Choosing substitutions for a nanobody against a Pseudomonas thioredoxin domain-containing protein

The target is a thioredoxin domain-containing protein from Pseudomonas, and the sequence shown may be only one domain of it: MSVITIDDETFTVEVHQSKIPVVLAFISDNKASGRMKDVLDELAQDLGGKVKVAQKKFEATGMLEKNYDVQSAPTTLLIQTETVVGQYSSDWFKNKIESSLNL
The starting binder is a nanobody, a single-domain antibody, numbered here sequentially from its first residue: EVQLVESGGGLVQAGGSLRLSCAASGFTVSSKIMYWYRQAPGKEREWVAAIWLNGKTSYADSVKGRFTISRDNSKNTVYLQMNSLKPEDTAVYYCNVELAIDRGGAGNYWGQGTQVTVSS

Here is the predicted structure of the unmutated complex.
Amino acid sequence: MSVITIDDETFTVEVHQSKIPVVLAFISDNKASGRMKDVLDELAQDLGGKVKVAQKKFEATGMLEKNYDVQSAPTTLLIQTETVVGQYSSDWFKNKIESSLNL
Amino acid sequence: EVQLVESGGGLVQAGGSLRLSCAASGFTVSSKIMYWYRQAPGKEREWVAAIWLNGKTSYADSVKGRFTISRDNSKNTVYLQMNSLKPEDTAVYYCNVELAIDRGGAGNYWGQGTQVTVSS
């Protein structure tokens, strides 16, 4: 289980059609994005099979960014039928995901 | 309050056509990716079509060339034109959108669905 990279062409099949929850992170080259990518790698390793972990290169004028009101990187969503959260510490975010998925 | 109300379903013979409508309120359809899904009896719900903010459309392989998703922004409504219908298209059709709930969150909204039955 590893973090997948998506774009507009793969979003519907990889994210929207996923049968399991998707952690989707919008990332760039800044330090905070680097720390988020480390968290994403840990989530993919620890929760493989229970969540799909995806990342997208942040584009300020991108359609997915507009669709989700993502205004900066890193921003991370939990996509299913329920609510997700944004930029928190890596420990807080990991605990939030595990709690939301009852793990 | 967010609402999605599908209409236009019915009984039609194979080879026929139907146009489904999804009237939306509580958000602007042109600002979101809008989807159609369907669910046949005893099967999992499956994706059918999407229309993106810039008007780009995409379709499941099983409906390409036969179905067209569109929208009318003045009516805040999304459509699914279904041509050359087959018995395999028999299903309840659902309109769907994901909307931001808070900063970094998203929730899925579904309509009640509209039944399409294609007889042979």
Everything below, structures and changes in binding alike, came from a structure prediction model's own scoring of the interface, and nothing was measured in a laboratory.

Regarding the target, the L53->R mutant was predicted to be a far worse binder than the running best, which at this point was the starting design. L53 sits in CDR2, the second of the nanobody's three binding loops, and in the starting design it rested against the target's K66 and N67. With arginine there, the model could not settle on a reliable placement of the binder, so there were no new contacts to read. A likely reason is charge: the substitution put a positive side chain where a neutral one had lain beside the target's positive K66. The starting design was kept.

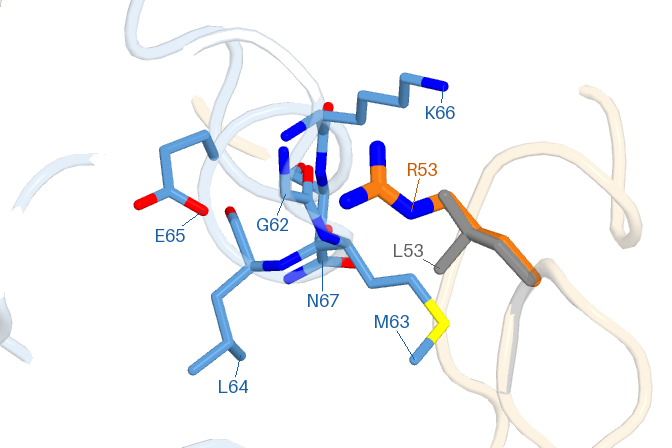
L53->R in CDR2, laid onto the earlier design's pose, with the old side chain in gray, the new one in orange and target residues including M63, K66 and N67 in blue. Dashes in these pictures mark polar contacts in a single prediction; a bond that most other predictions lack is treated as absent in the text.

The W52->F mutant's affinity was predicted to sink far below the running best. W52 is the CDR2 neighbor of L53, and its broad side chain lay across four target residues: D8, F11, M63 and L64. Phenylalanine is also aromatic and greasy, but it is smaller, and the model again found no placement it could trust. The inference is that an aromatic ring alone was not enough here, and that the full size of tryptophan was needed to cover this patch. The substitution was dropped.

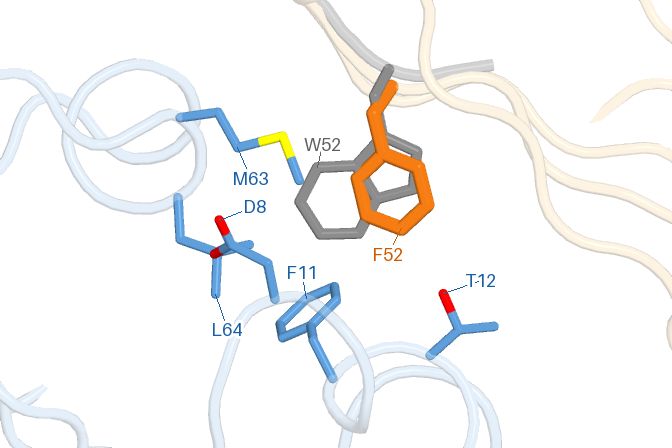
W52->F in CDR2, with the target's D8, F11, T12, M63 and L64.

Consider I33->F. Relative to the running best, the predicted affinity of this binder for the target was neither raised nor lowered to any real degree. I33 belongs to CDR1, the first binding loop. It pressed against the target's F11 and N67, and its backbone hydrogen-bonded to N67. Phenylalanine kept all of that and reached M63 and L64 as well. At the same time, the binder's W52 lost its contacts with F11 and L64. The larger side chain probably took over surface that W52 had been covering, so little was gained overall. The starting design remained the running best.

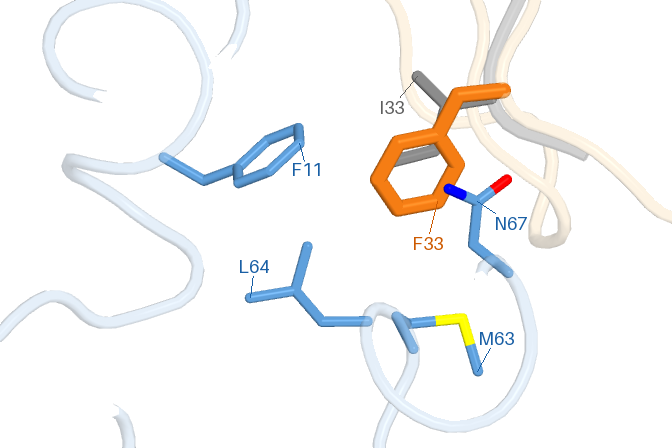
I33->F in CDR1, with the target's F11, M63, L64 and N67.

Binding of this binder to the target, given K32->E, was predicted to drop sharply. K32, also in CDR1, used its side chain to hydrogen-bond to the backbone of the target's N67. Glutamate swaps a positive charge for a negative one, and the model gave no dependable pose for the mutant. Reversing the charge is the obvious suspect, but without a trustworthy structure the contacts cannot show how it did its damage. Lysine stayed.

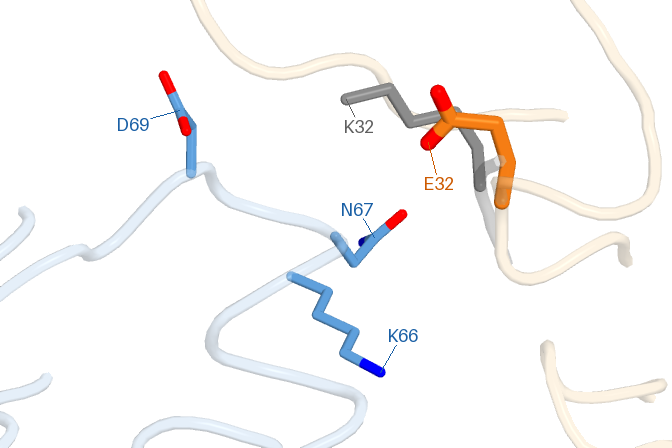
K32->E in CDR1, with the target's K66, N67 and D69.

Binder with L53->F: a much weaker predicted hit than the running best. This returned to the CDR2 leucine beside the target's K66 and N67, this time with a neutral, greasy replacement. The outcome was as poor as with arginine, and once more no pose could be relied on. Charge cannot be the explanation for phenylalanine. What the two replacements share is that both are larger than leucine, so limited room at this spot is a reasonable inference. The substitution was not carried forward.

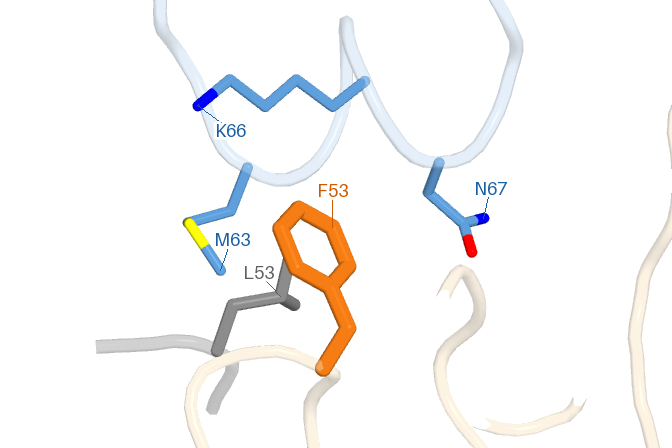
L53->F in CDR2, with the target's M63, K66 and N67.

Regarding the target, the Y35->T mutant was predicted to be about as good a binder as the running best. Y35, in CDR1, had its aromatic ring against the target's H16. Threonine is much smaller and made only slight contact there. The change spread to other binder residues too: Y37 lost both its packing and its side-chain hydrogen bond to H16, and N96 lost its hydrogen bond to the same histidine. Losing so much around one target residue might be expected to hurt, and the contacts do not explain why the prediction held steady. With no gain, the starting design was kept.

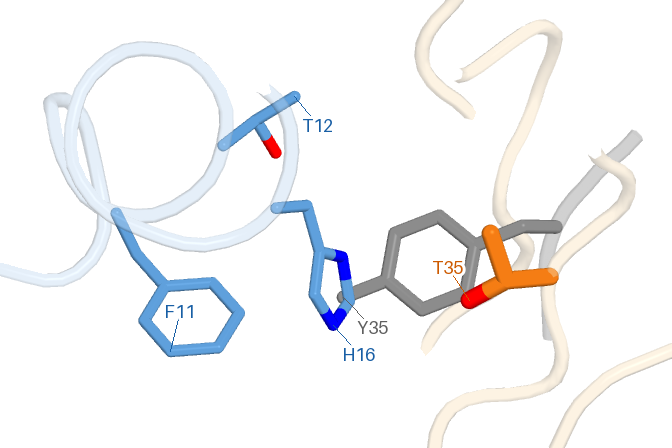
Y35->T in CDR1, with the target's F11, T12 and H16.

The R103->P mutant's affinity was predicted to stay about level with the running best. R103 lies in CDR3, the third and often most variable binding loop, and it had no steady contact with the target. Proline in its place only grazed the target's T83. An arginine that was not engaged had little to lose, which probably accounts for the flat result, and such light contact offered little in return. The substitution was set aside.

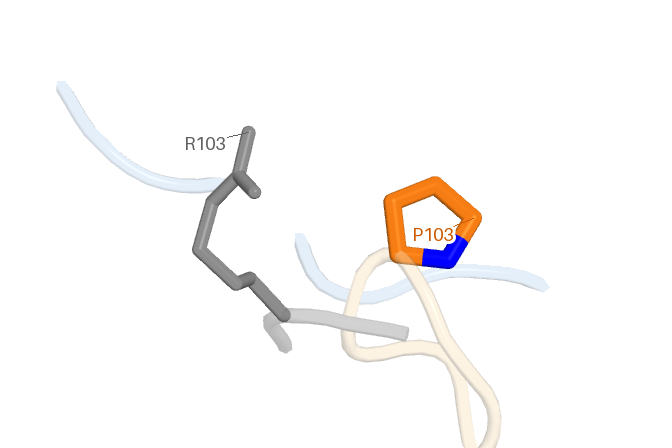
R103->P in CDR3, with the old binder laid onto the new pose; no target residue is close enough to be drawn.

Consider I101->W. Relative to the running best, this binder's predicted affinity for the target was essentially unchanged. I101 is another CDR3 residue that had no steady partner on the target in the starting design. Tryptophan, the largest natural side chain, brought just a passing contact with the target's K94. Size is useful only when there is a surface for it to cover, and here it seems to have found very little. Isoleucine was retained.

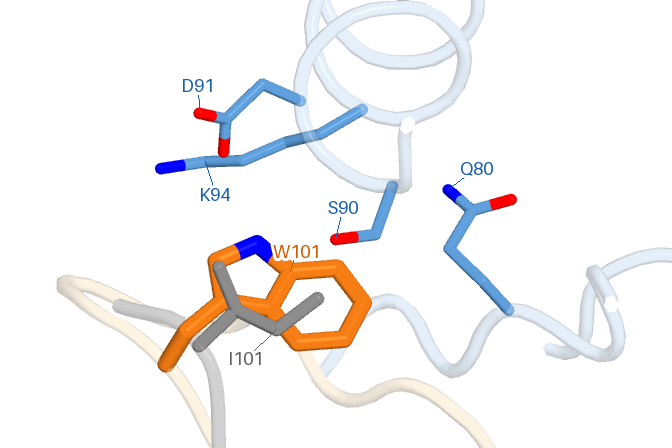
I101->W in CDR3, with the old binder laid onto the new pose and the target's Q80, S90, D91 and K94.

Binding of this binder to the target, given K32->Y, was predicted to stay about level. Tyrosine gave up the lysine side chain's hydrogen bond to the backbone of N67 and kept only a light touch on that residue. Since the prediction hardly moved, losing this bond cannot by itself be ruinous, and the collapse seen with glutamate probably owed something to its negative charge. Tyrosine is neutral and aromatic, and it appears to have been tolerated in CDR1 without being an improvement. K32 remained in the running best.

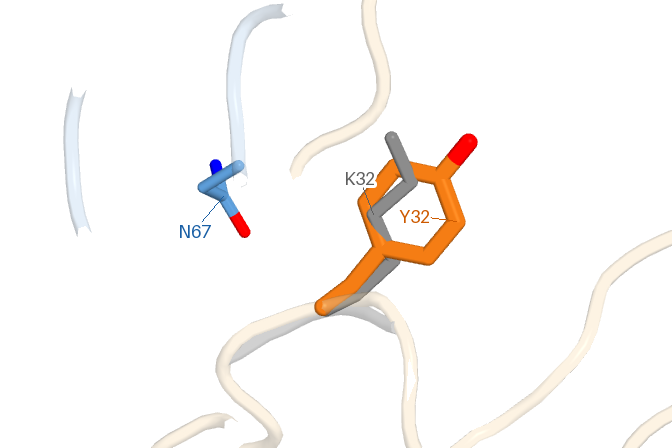
K32->Y in CDR1, with the old binder laid onto the new pose and the target's N67.

Binder with G107->L: a predicted hit comparable to the running best. G107 is near the end of CDR3 and had no steady contact with the target. Leucine did find a partner, settling against the target's V84. Two greasy side chains meeting is normally favorable, yet the predicted binding did not improve, and the contacts do not show what offset it. The lesson is modest: a new contact is not automatically a better binder. Glycine was kept.

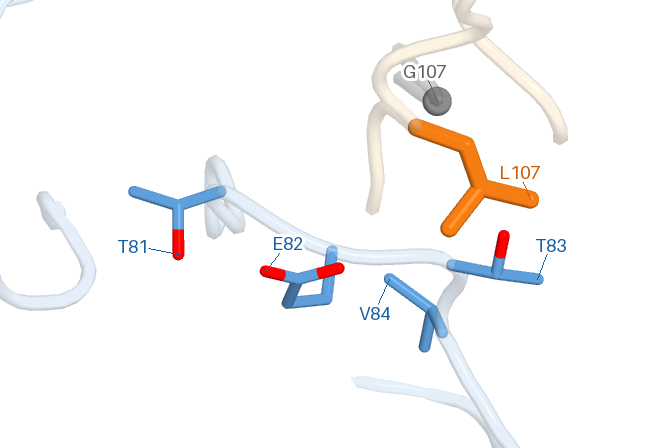
G107->L in CDR3, with the target's T81, E82, T83 and V84.

Regarding the target, the G104->A mutant was predicted to be a better binder than the running best. G104, in the middle of CDR3, had made only loose contact with the target's T76, L77 and L78. With alanine, the backbone of this residue formed a hydrogen bond with the backbone of L78. Alanine adds just one small methyl group, so the gain probably came more from that backbone pairing than from the new side chain. The substitution was accepted, and the starting design carrying G104->A became the running best.

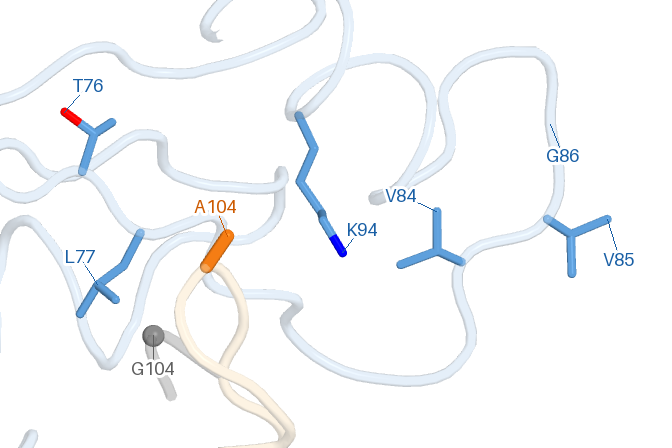
G104->A in CDR3, with target residues including T76, L77, V84 and K94.

The A100->V mutant's affinity was predicted to rise above the running best. A100, in CDR3, had no steady contact with the target. Valine is somewhat larger and just as greasy, and it settled against the target's Y68. Two other binder residues gained contacts as well: Y35 with T12, and E98 with H16. The likeliest reason for the improvement is the added nonpolar surface against the tyrosine ring, though the neighboring gains may have shared in it. V100 was carried forward together with A104.

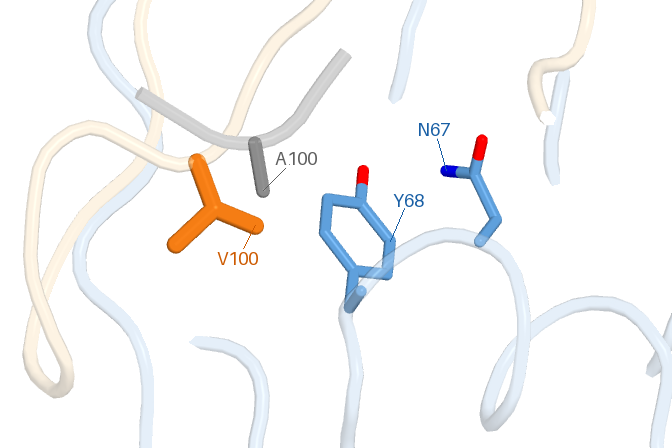
A100->V in CDR3, with the target's N67 and Y68.

Consider I101->R. Relative to the running best, the predicted affinity of this binder for the target was lowered. In the updated design, I101 was no longer idle: it rested against the target's V84. Arginine gave up that contact and only brushed T83. Replacing a greasy side chain with a charged one beside a greasy valine is a plausible cause. The earlier tryptophan result was obtained in the starting design, where I101 had no steady contact to lose, so the two are not directly comparable. The substitution was rejected.

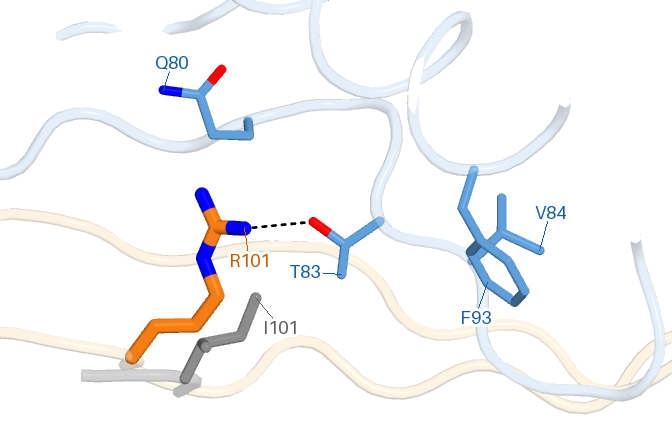
I101->R in CDR3, with the target's Q80, T83, V84 and F93.

Binding of this binder to the target, given L53->W, was predicted to drop sharply. This time the model did place the side chain, and on paper it looked well engaged. Tryptophan kept the contacts with K66 and N67, added M63, and hydrogen-bonded through its side chain to the backbone of M63. Elsewhere, however, Y35 let go of T12, N54 of M63, and A106 of Y68. The bulky ring probably gained its own contacts at the expense of its neighbors'. Leucine stayed in CDR2.

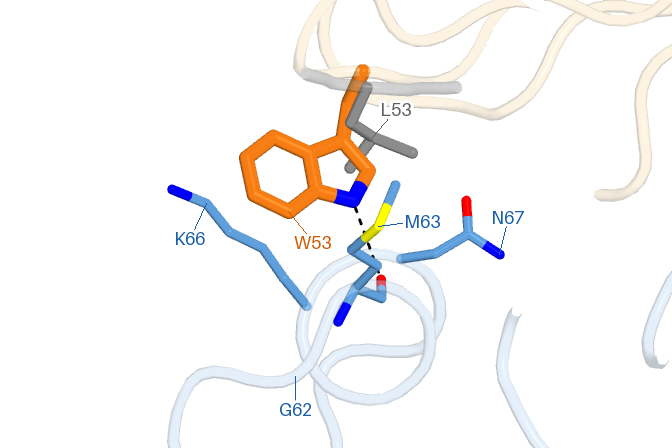
L53->W in CDR2, with the target's G62, M63, K66 and N67.

Binder with K32->N: a weaker predicted hit than the running best. Asparagine is polar but shorter than lysine and uncharged. The side-chain hydrogen bond to the backbone of N67 disappeared, leaving only faint contact with that residue, and Y35 lost its packing against T12. The shorter side chain probably could not reach as lysine had. Tyrosine lost the same bond without a predicted penalty, but that was in the starting design, so the missing bond may be only part of the story. K32 was kept.

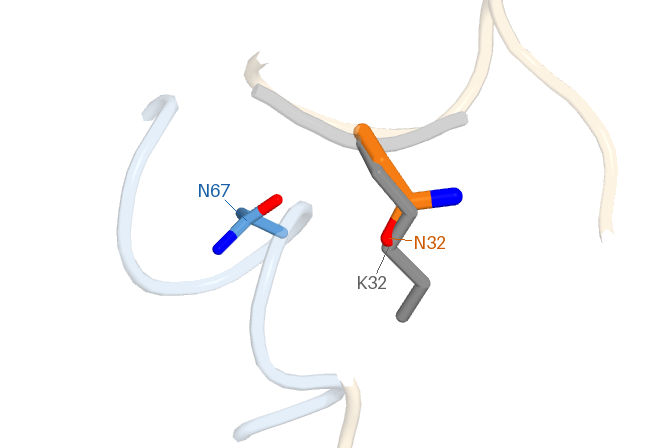
K32->N in CDR1, with the target's N67.

Regarding the target, the E98->N mutant was predicted to be a better binder than the running best. E98, in CDR3, had packed against the target's H16 and Y68 and hydrogen-bonded to Y68. Asparagine held on to both Y68 contacts, lost H16, and gained a hydrogen bond from its own backbone to N67. The whole binder also shifted: K32 now packed against N67, L53 moved from N67 to M63, and A106 reached I79, while N108 lost its side-chain bond to the backbone of Q80. Removing a negative charge while keeping a polar side chain evidently suited the model, but the shift makes it hard to name one cause. N98 joined V100 and A104 in the running best.

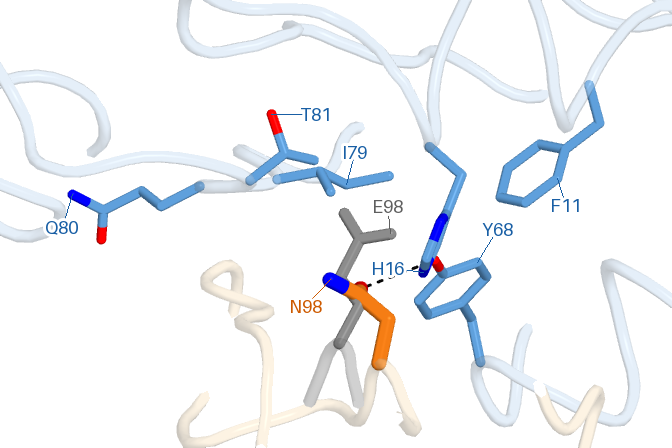
E98->N in CDR3, with target residues including H16, Y68, I79 and Q80.

The W52->Y mutant's affinity was predicted to sink far below the running best. Tyrosine formed side-chain hydrogen bonds to the backbone of D8 and to T12, and it still packed against M63. It lost the packing against D8, F11 and L64 that tryptophan had provided. Two new polar contacts apparently could not repay the lost greasy coverage, which agrees with the earlier phenylalanine result. Tryptophan was kept in CDR2.

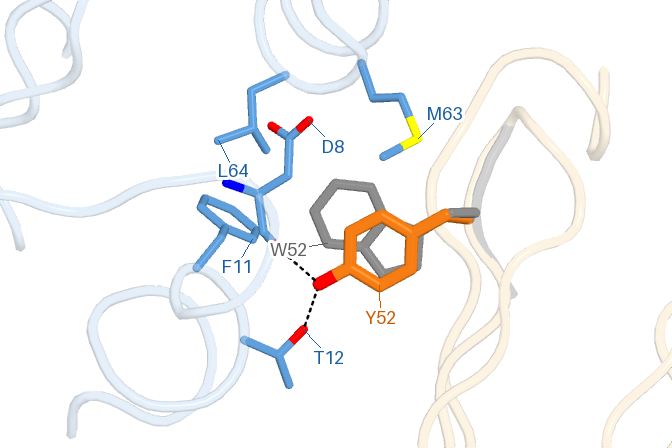
W52->Y in CDR2, with the target's D8, F11, T12, M63 and L64.

The overall best was therefore the starting design with three CDR3 substitutions, G104->A, A100->V and E98->N, and it was predicted to bind far better than the start: EVQLVESGGGLVQAGGSLRLSCAASGFTVSSKIMYWYRQAPGKEREWVAAIWLNGKTSYADSVKGRFTISRDNSKNTVYLQMNSLKPEDTAVYYCNVNLVIDRAGAGNYWGQGTQVTVSS

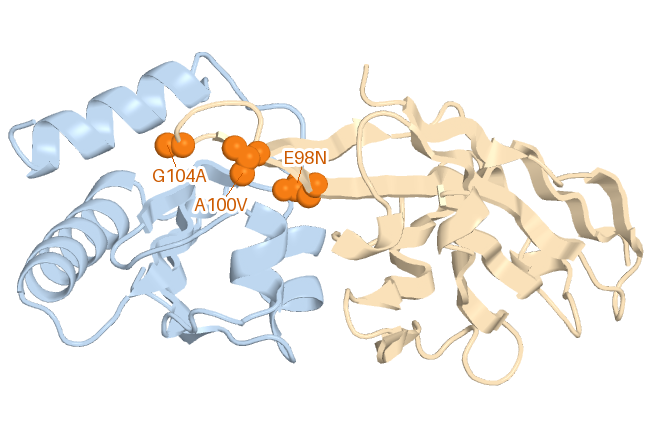
The whole final complex, with the target in pale blue, the binder in pale orange and the side chains that differ from the start shown as orange spheres.

Taken together, the predictions favored a binder that covers the target's greasy patch around F11, M63 and L64 with a full-sized tryptophan at position 52; both smaller aromatic rings failed badly there. Next to it, position 53 favored leucine. Arginine, phenylalanine and tryptophan, all larger, each brought a large predicted loss, so bulk is best avoided at that spot, whether charged or not.

In CDR1, position 32 favored lysine beside the target's N67. A negative charge was the worst choice, asparagine was poorer, and tyrosine was merely tolerated in the starting design. Position 33 accepted either isoleucine or phenylalanine, so a greasy side chain looks sufficient. Position 35 tolerated even threonine, although that too was tested only in the starting design.

CDR3 was where the predicted gains arose. The target's Y68 favored a modest greasy side chain, valine, at position 100 and a neutral polar one, asparagine, at 98, though the accompanying shift in pose leaves the reason for the latter uncertain. Alanine at 104 went with backbone pairing to the strand residue L78. At 101, arginine is best avoided, while tryptophan made no difference in the starting design. Filling positions 103 and 107 with new side chains brought no predicted benefit.

Some features were never varied, so their worth is less certain. The binder's K56 and E44 formed salt bridges with the target's E9 and K19 at both the start and the end, which makes them sensible to preserve. In the final model the binder's D102 sat close to the target's D91, a pairing of like charges that might be worth relieving, though no substitution there was tried.